The target is a bacterial cyclase.

Target sequence: MPTIFLQHRVADYESWRPAYDEDVERRSAAGLSEIGVFRKTGDENLVLLVWGAENVESFQAMLNSEDLKHKMQEAGVVSEPEIWIGEGL

Starting nanobody, numbered sequentially along the chain: QVQLQESGGGLVQPGGSLRLSCAASGSISSFYVMGWYRQAPGKQRELVAAIFSDGSTTYADSVKGRFTISRDNAKNTVYLQMNSLKPEDTAVYYCTAVESGTTDQYWGQGTQVTVSS

In silico complex, binder last:
Amino acid sequence: MPTIFLQHRVADYESWRPAYDEDVERRSAAGLSEIGVFRKTGDENLVLLVWGAENVESFQAMLNSEDLKHKMQEAGVVSEPEIWIGEGL
Amino acid sequence: QVQLQESGGGLVQPGGSLRLSCAASGSISSFYVMGWYRQAPGKQRELVAAIFSDGSTTYADSVKGRFTISRDNAKNTVYLQMNSLKPEDTAVYYCTAVESGTTDQYWGQGTQVTVSS
Repeated sequence: MPTIFLQHRVADYESWRPAYDEDVERRSAAGLSEIGVFRKTGDENLVLLVWGAENVESFQAMLNSEDLKHKMQEAGVVSEPEIWIGEGL
Repeated sequence: QVQLQESGGGLVQPGGSLRLSCAASGSISSFYVMGWYRQAPGKQRELVAAIFSDGSTTYADSVKGRFTISRDNAKNTVYLQMNSLKPEDTAVYYCTAVESGTTDQYWGQGTQVTVSS
């Protein structure tokens, strides 16, 4: 099963986190399951999201949608995501 | 190296208007996003509005239709026009910006907006 590592900056973690938590149904519909949410030590608005993915195509379709772009902007995401995808062994 | 300076806050009656300005100074290449957050006493800081480098904007639901964000790139300045102000808009308003290349994030010191009879 592919694992997705997605890093982006949020303007303010405390205001971003509830919006992220509330958007769980979009992630579930894209076949994503949360493995973890991490804040970078020393740069606490730099967030690493780790998801298990049922398939990469569904993830990329979600990521490229205009609706998610607007939701991320509203939640205070303030950088383009940096993405690394790998296979679990 | 980048500093953000807010201005334009103050006391206003309900239904009134204010225009906030945030000027950026220092070594600046370009901003991916500039915007405004606010914090009322005892509350979490919340997004008010942001304007992105592609011209797209976002607003909190509580301010849609009343507030307008705009940007003057020649002056490295972002504005927040606040119309139909309500007592619940009372807060310290903070400017924020994220630099395109470095993704470095900057905050202003805040300006007080008070909506009261």

All structures and effects on binding are computed estimates, and none has been tested experimentally.

Q: How is binding expected to fare with p.Phe52His in the binder's CDR2?

A: It is likely impaired relative to the starting design. Phe52 rests against the target's helical Gln73, while the mutant has no reliable modeled pose. A smaller, more polar ring may cover that glutamine less well.

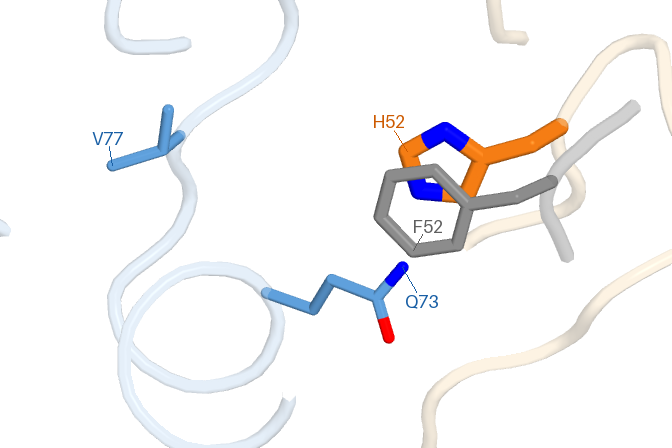
The p.Phe52His change near target Gln73 and Val77, with the old side chain gray, the new one orange and target residues blue. Dashes in these pictures mark polar contacts in a single prediction; the text goes by what most predictions agree on, which may be fewer bonds.

Q: What do p.Tyr32Phe, p.Asp54Thr and p.Ser56Gly together do to the strength of the complex?

A: They are predicted to weaken it. Binder Tyr32 in CDR1 hydrogen-bonds to target Glu80. In CDR2, Asp54 forms a salt bridge with target Lys69, and Ser56 hydrogen-bonds to target Gln73. The changes remove the groups responsible and leave the pose uncertain, but their effects cannot be separated.

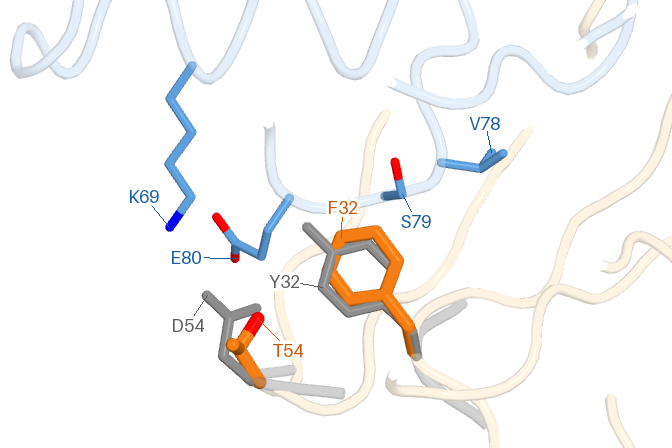
The p.Tyr32Phe and p.Asp54Thr changes, overlaid on the earlier pose, with target Lys69 and Val78 to Glu80.

Q: Is binding lost with p.Gln105Phe?

A: Yes, predicted binding declines. Gln105, in the binder's CDR3, touches target Ala11 and hydrogen-bonds to its backbone. No dependable pose emerges with phenylalanine, whose bulky, nonpolar ring may fit this spot poorly.

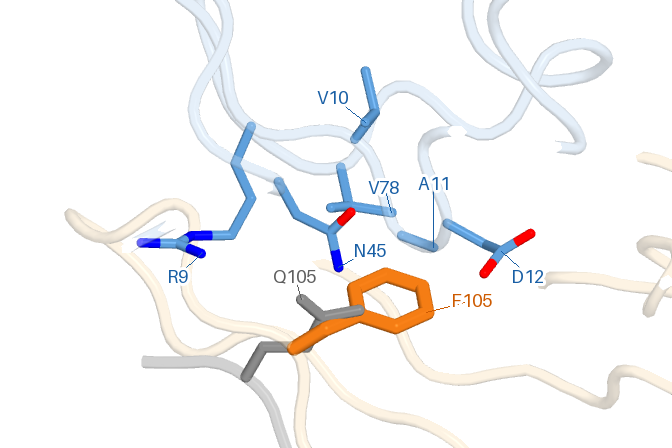
The p.Gln105Phe change, overlaid on the earlier pose, near target Arg9 to Asp12.

Q: What is the expected outcome of p.Thr58Val?

A: Binding is likely comparable to the best design so far, still the starting one. Valine has threonine's shape and keeps this CDR2 position against target Gln73 and Glu74, suggesting the hydroxyl is dispensable.

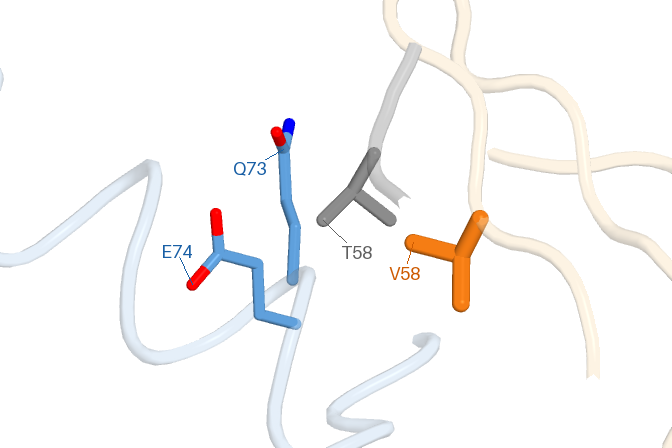
The p.Thr58Val change beside target Gln73 and Glu74.

Q: What does p.Thr58Ser do to the strength of the complex?

A: Nothing notable is predicted. Serine still touches target Gln73 and trades packing against Glu74 for a hydrogen bond to its backbone. Either kind of small side chain seems acceptable.

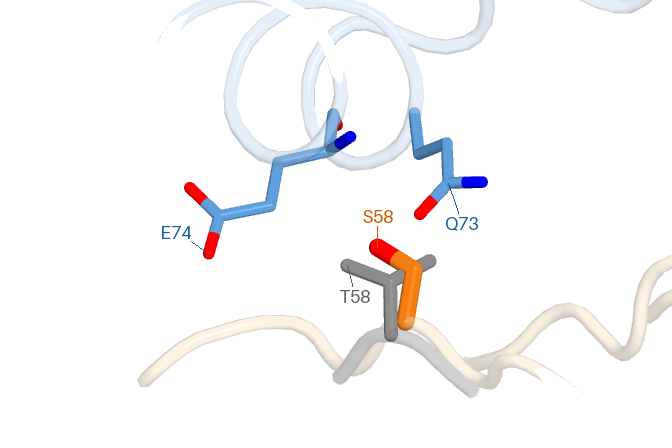
The p.Thr58Ser change with target Gln73 and Glu74.

Q: Is binding lost with p.Val33Leu?

A: No, it is predicted to hold. Like valine, leucine at this CDR1 position meets target Val78. The pose shifts, with gains and losses that may cancel: binder Gly101 gains a backbone hydrogen bond to target Glu80, for example, while Gln105 loses its bond to target Ala11.

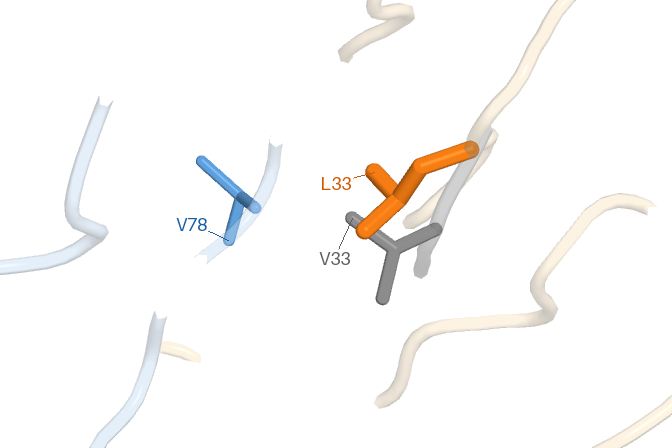
The p.Val33Leu change beside target Val78.

Q: How is binding expected to fare with p.Val33Tyr, p.Phe52Leu and p.Gln105Ile together?

A: It is likely impaired relative to the best design so far. The original residues touch target Val78, Gln73 and Ala11 respectively, and the mutant cannot be placed with confidence. Added bulk at 33, the missing ring at 52 or lost polarity at 105 could each contribute.

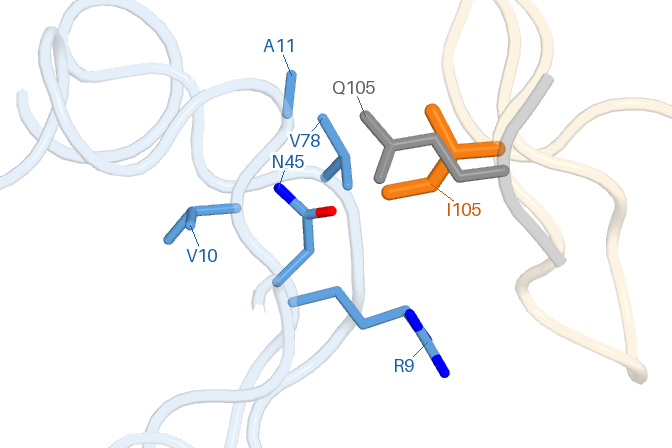
The p.Gln105Ile change near target Arg9, Val10 and Ala11.

Q: What does p.Phe52Ser do to the strength of the complex?

A: It weakens the modeled complex and leaves the pose uncertain. Serine offers little of the surface that phenylalanine lays against target Gln73. Taken with the histidine result, this suggests a large nonpolar ring suits the position.

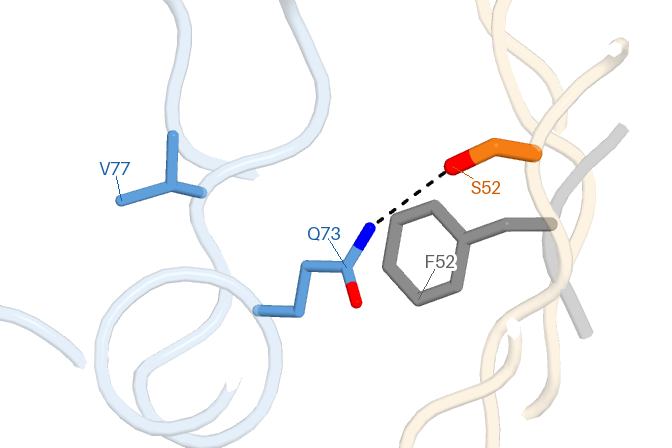
The p.Phe52Ser change near target Gln73 and Val77.

Q: Is binding lost with p.Tyr32Arg, p.Asp54Glu and p.Thr103Gln together?

A: Yes, binding is expected to decline. The changes remove the binder's ring beside target Val78 to Glu80, lengthen the acid paired with target Lys69, and alter a CDR3 residue whose backbone bonds to target Arg9. With no trustworthy pose, the cause stays unresolved.

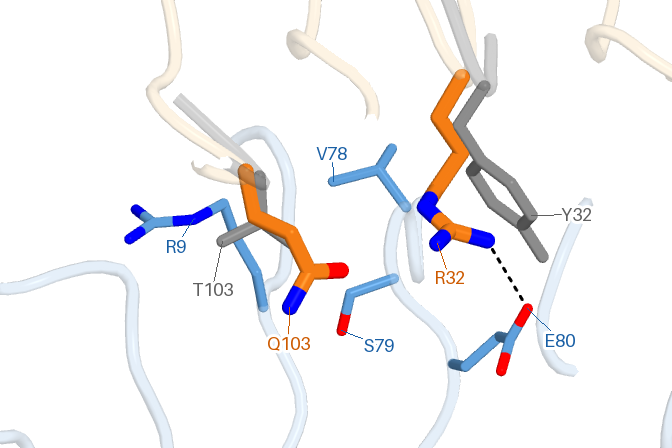
The p.Tyr32Arg and p.Thr103Gln changes with target Arg9 and Val78 to Glu80.

Q: What is the expected outcome of combining p.Phe52His, p.Thr58Tyr and p.Thr103Gln?

A: Binding is likely impaired. The original residues meet target Gln73, Glu74 and Arg9, but the mutant's contacts cannot be reliably modeled. Since p.Phe52His is unfavorable alone, this says little about the other changes.

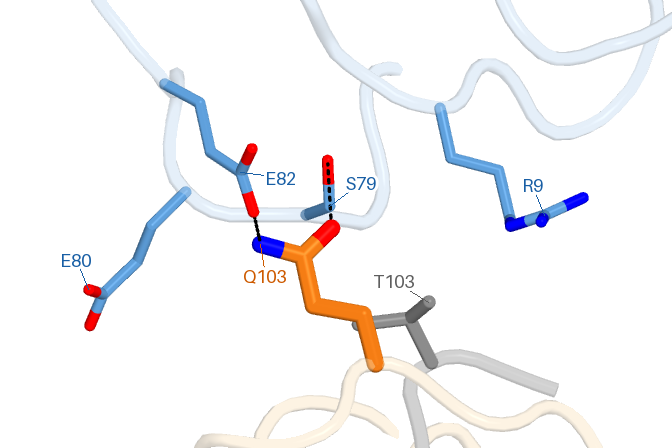
The p.Thr103Gln change near target Arg9, Ser79, Glu80 and Glu82.

Q: What does p.Thr58Tyr alone do to the strength of the complex?

A: It is predicted to weaken it, and no convincing pose results. Threonine, valine and serine all fit against target Gln73 and Glu74, so tyrosine is probably too large.

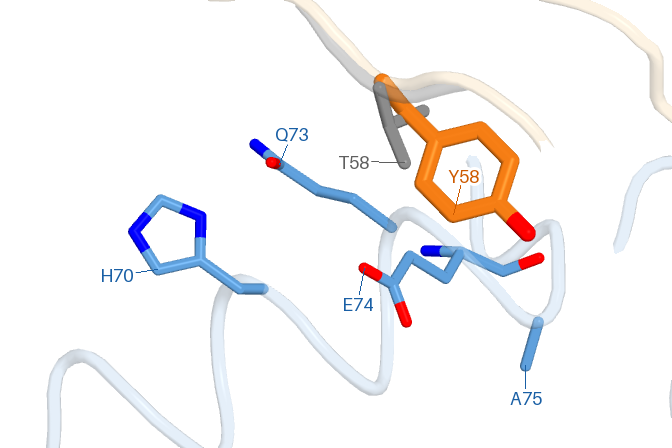
The p.Thr58Tyr change, overlaid on the earlier pose, near target His70, Gln73, Glu74 and Ala75.

Q: Is binding lost with p.Ser56Tyr?

A: No, predicted binding improves, and this mutant becomes the best design so far. Serine hydrogen-bonds to target Gln73, whereas tyrosine lies against it and reaches Glu74 with a hydrogen bond. Combining a broad ring with a polar tip plausibly suits this helix. The pose also shifts, adding a backbone bond from binder Gly101 to target Glu80 and dropping Gln105's bond to target Ala11.

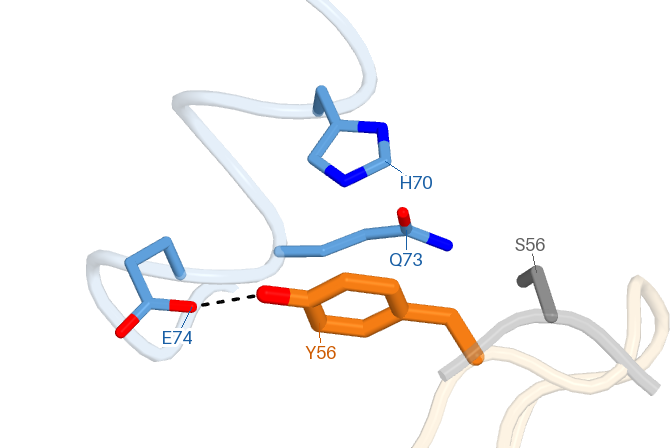
The p.Ser56Tyr change with target His70, Gln73 and Glu74.

Q: How is binding expected to fare with p.Thr102Asn?

A: It is likely comparable to the best design so far, which keeps threonine. Either residue at this CDR3 position only grazes target Ser79, Glu80 and Glu82, which may explain the indifference.

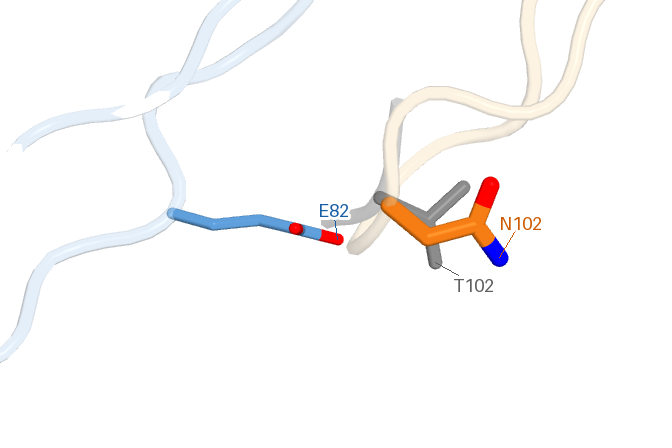
The p.Thr102Asn change near target Glu82.

Q: What does p.Tyr32Trp do to the strength of the complex?

A: It greatly weakens the predicted complex. Binder Tyr32 lies along the target loop from Val78 to Glu80, and the mutant has no reliable pose. The larger ring may be hard to accommodate with this design's other residues.

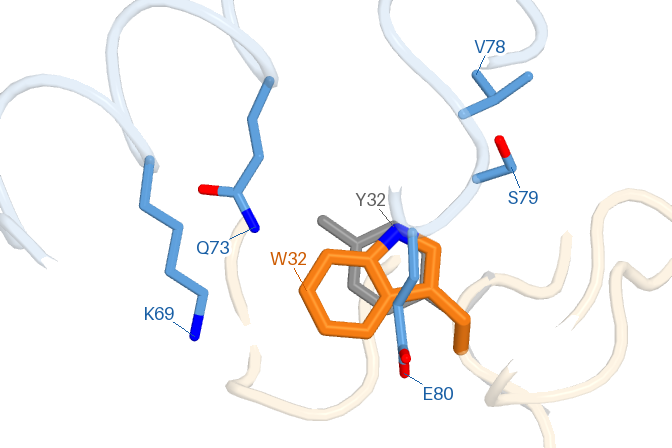
The p.Tyr32Trp change near target Lys69, Gln73 and Val78 to Glu80.

Q: Is binding lost with p.Gly101Arg?

A: Yes, modeled binding declines. Binder Gly101 bonds through its backbone to target Glu80, while arginine finds no lasting partner despite the nearby acid. The pose shifts and other CDR3 contacts, with target Ser79, Leu46 and Glu82, disappear. Glycine's flexibility may let this loop settle against the target.

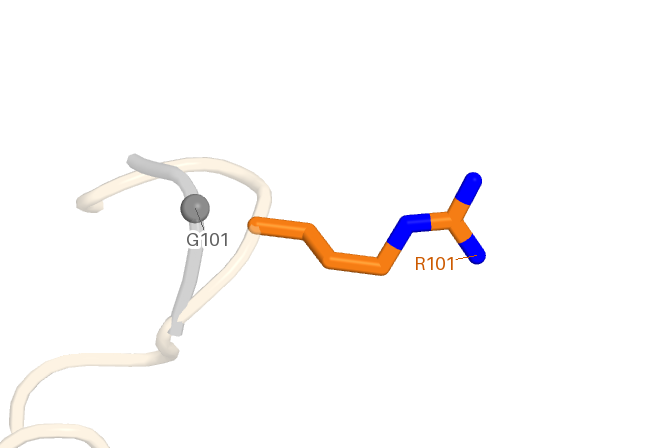
The p.Gly101Arg change, with the old binder overlaid on the new pose and no target residue close enough to draw.

Q: What is the expected outcome of p.Val33Thr?

A: Binding is likely much improved, making this the best design so far, with Tyr56 retained. Threonine keeps valine's contact with target Val78 and adds a hydrogen bond to its backbone. That bond probably explains the gain, since the shape barely differs and nonpolar leucine brought no benefit.

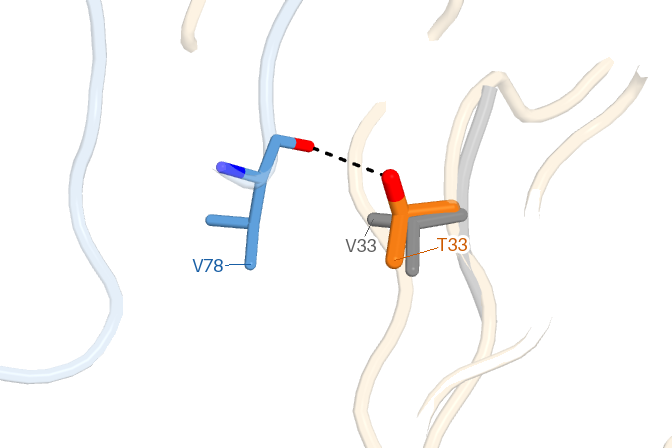
The p.Val33Thr change beside target Val78.

Q: What does p.Asp54Met do to the strength of the complex?

A: It is predicted to weaken it sharply. Methionine touches target His70 and Gln73 but gives up the salt bridge to Lys69, and binder Tyr56 loses its bond to target Glu74. Nonpolar contact seems a poor substitute for the charge pair.

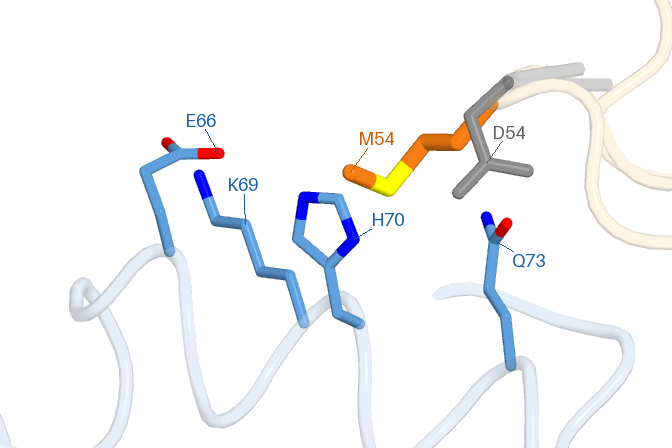
The p.Asp54Met change, with the old binder overlaid on the new pose, near target Glu66, Lys69, His70 and Gln73.

Q: Is binding lost with p.Ser30Lys, p.Tyr32Trp and p.Gln105Glu together?

A: No, a gain is predicted, and all three changes join the best design so far. Binder position 30, in CDR1, has no stable target contact before or after. Trp32 touches target Ser79 and Glu80 but not Val78. Glu105, like glutamine, rests against target Arg9, whose opposite charge may help, though no salt bridge is modeled.

These contacts do not explain the gain, and no single change can take credit. Trp32 fared very poorly earlier, so its effect may depend on Thr33 or the accompanying changes.

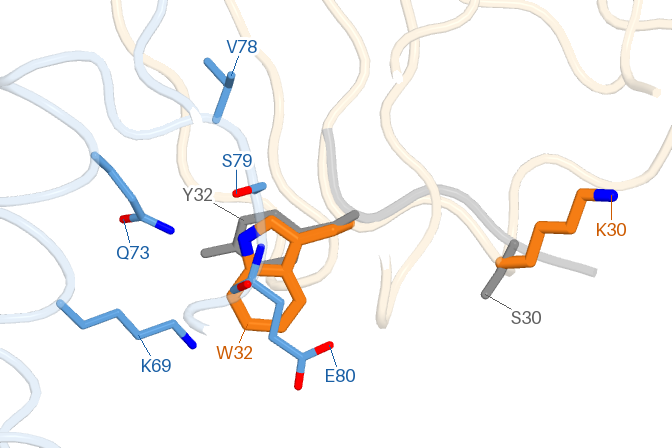
The p.Tyr32Trp and p.Ser30Lys changes with target Lys69, Gln73 and Val78 to Glu80.

Q: How is binding expected to fare with p.Tyr56Lys?

A: It is likely much impaired relative to the best design so far. Tyrosine now spans target His70, Gln73 and Glu74 and hydrogen-bonds to Glu74. Lysine touches only Gln73, and binder Thr58 loses its contacts with the helix. A flexible positive side chain apparently cannot replace the ring, even near a glutamate.

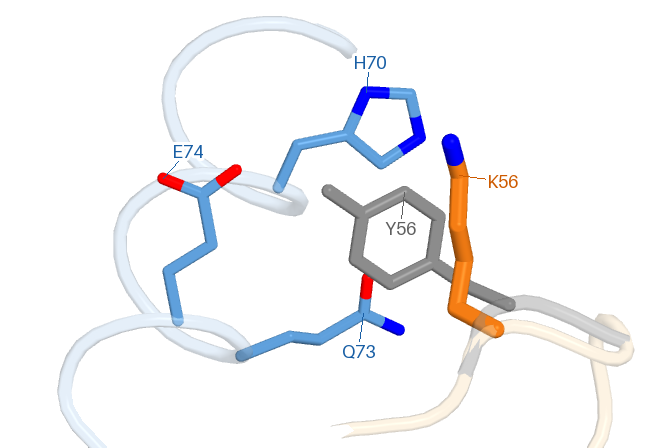
The p.Tyr56Lys change with target His70, Gln73 and Glu74.

Q: Which design is best overall?

A: The one carrying p.Ser30Lys, p.Tyr32Trp, p.Val33Thr, p.Ser56Tyr and p.Gln105Glu. It is predicted to bind far better than the starting design, with a confidently modeled interface.

Final sequence: QVQLQESGGGLVQPGGSLRLSCAASGSISKFWTMGWYRQAPGKQRELVAAIFSDGYTTYADSVKGRFTISRDNAKNTVYLQMNSLKPEDTAVYYCTAVESGTTDEYWGQGTQVTVSS

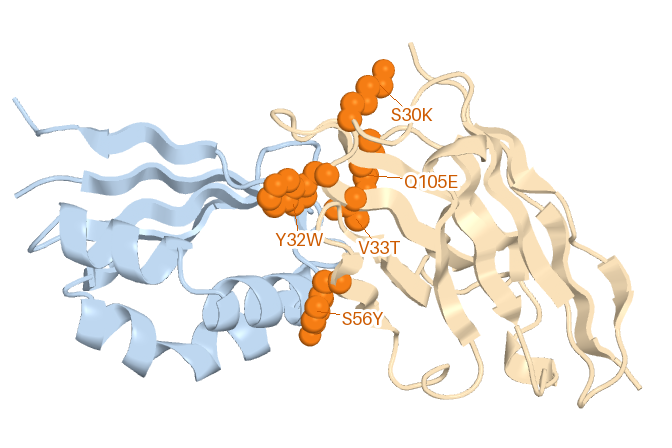
The final complex, with the target pale blue, the binder pale orange and side chains that differ from the start as orange spheres.

Q: What does this target want from a binder?

A: Along the target helix from Lys69 to Glu74, the predictions favor aspartate at binder position 54 for the salt bridge, phenylalanine at 52, tyrosine at 56 and a small residue at 58. At the target's Val78 to Glu80 loop, they favor threonine at 33 to bond with the backbone, glycine at 101 and an aromatic ring at 32, with tryptophan supported only in the final combination. Near target Arg9, the preferred design has a backbone bond from Thr103 and a polar side chain at 105.

The models argue against smaller, more polar residues at binder position 52, trading away the charge at 54, and bulky rings at 58 or 105. They also discourage adding lysine at 56 or arginine at 101 merely because a target acid lies nearby.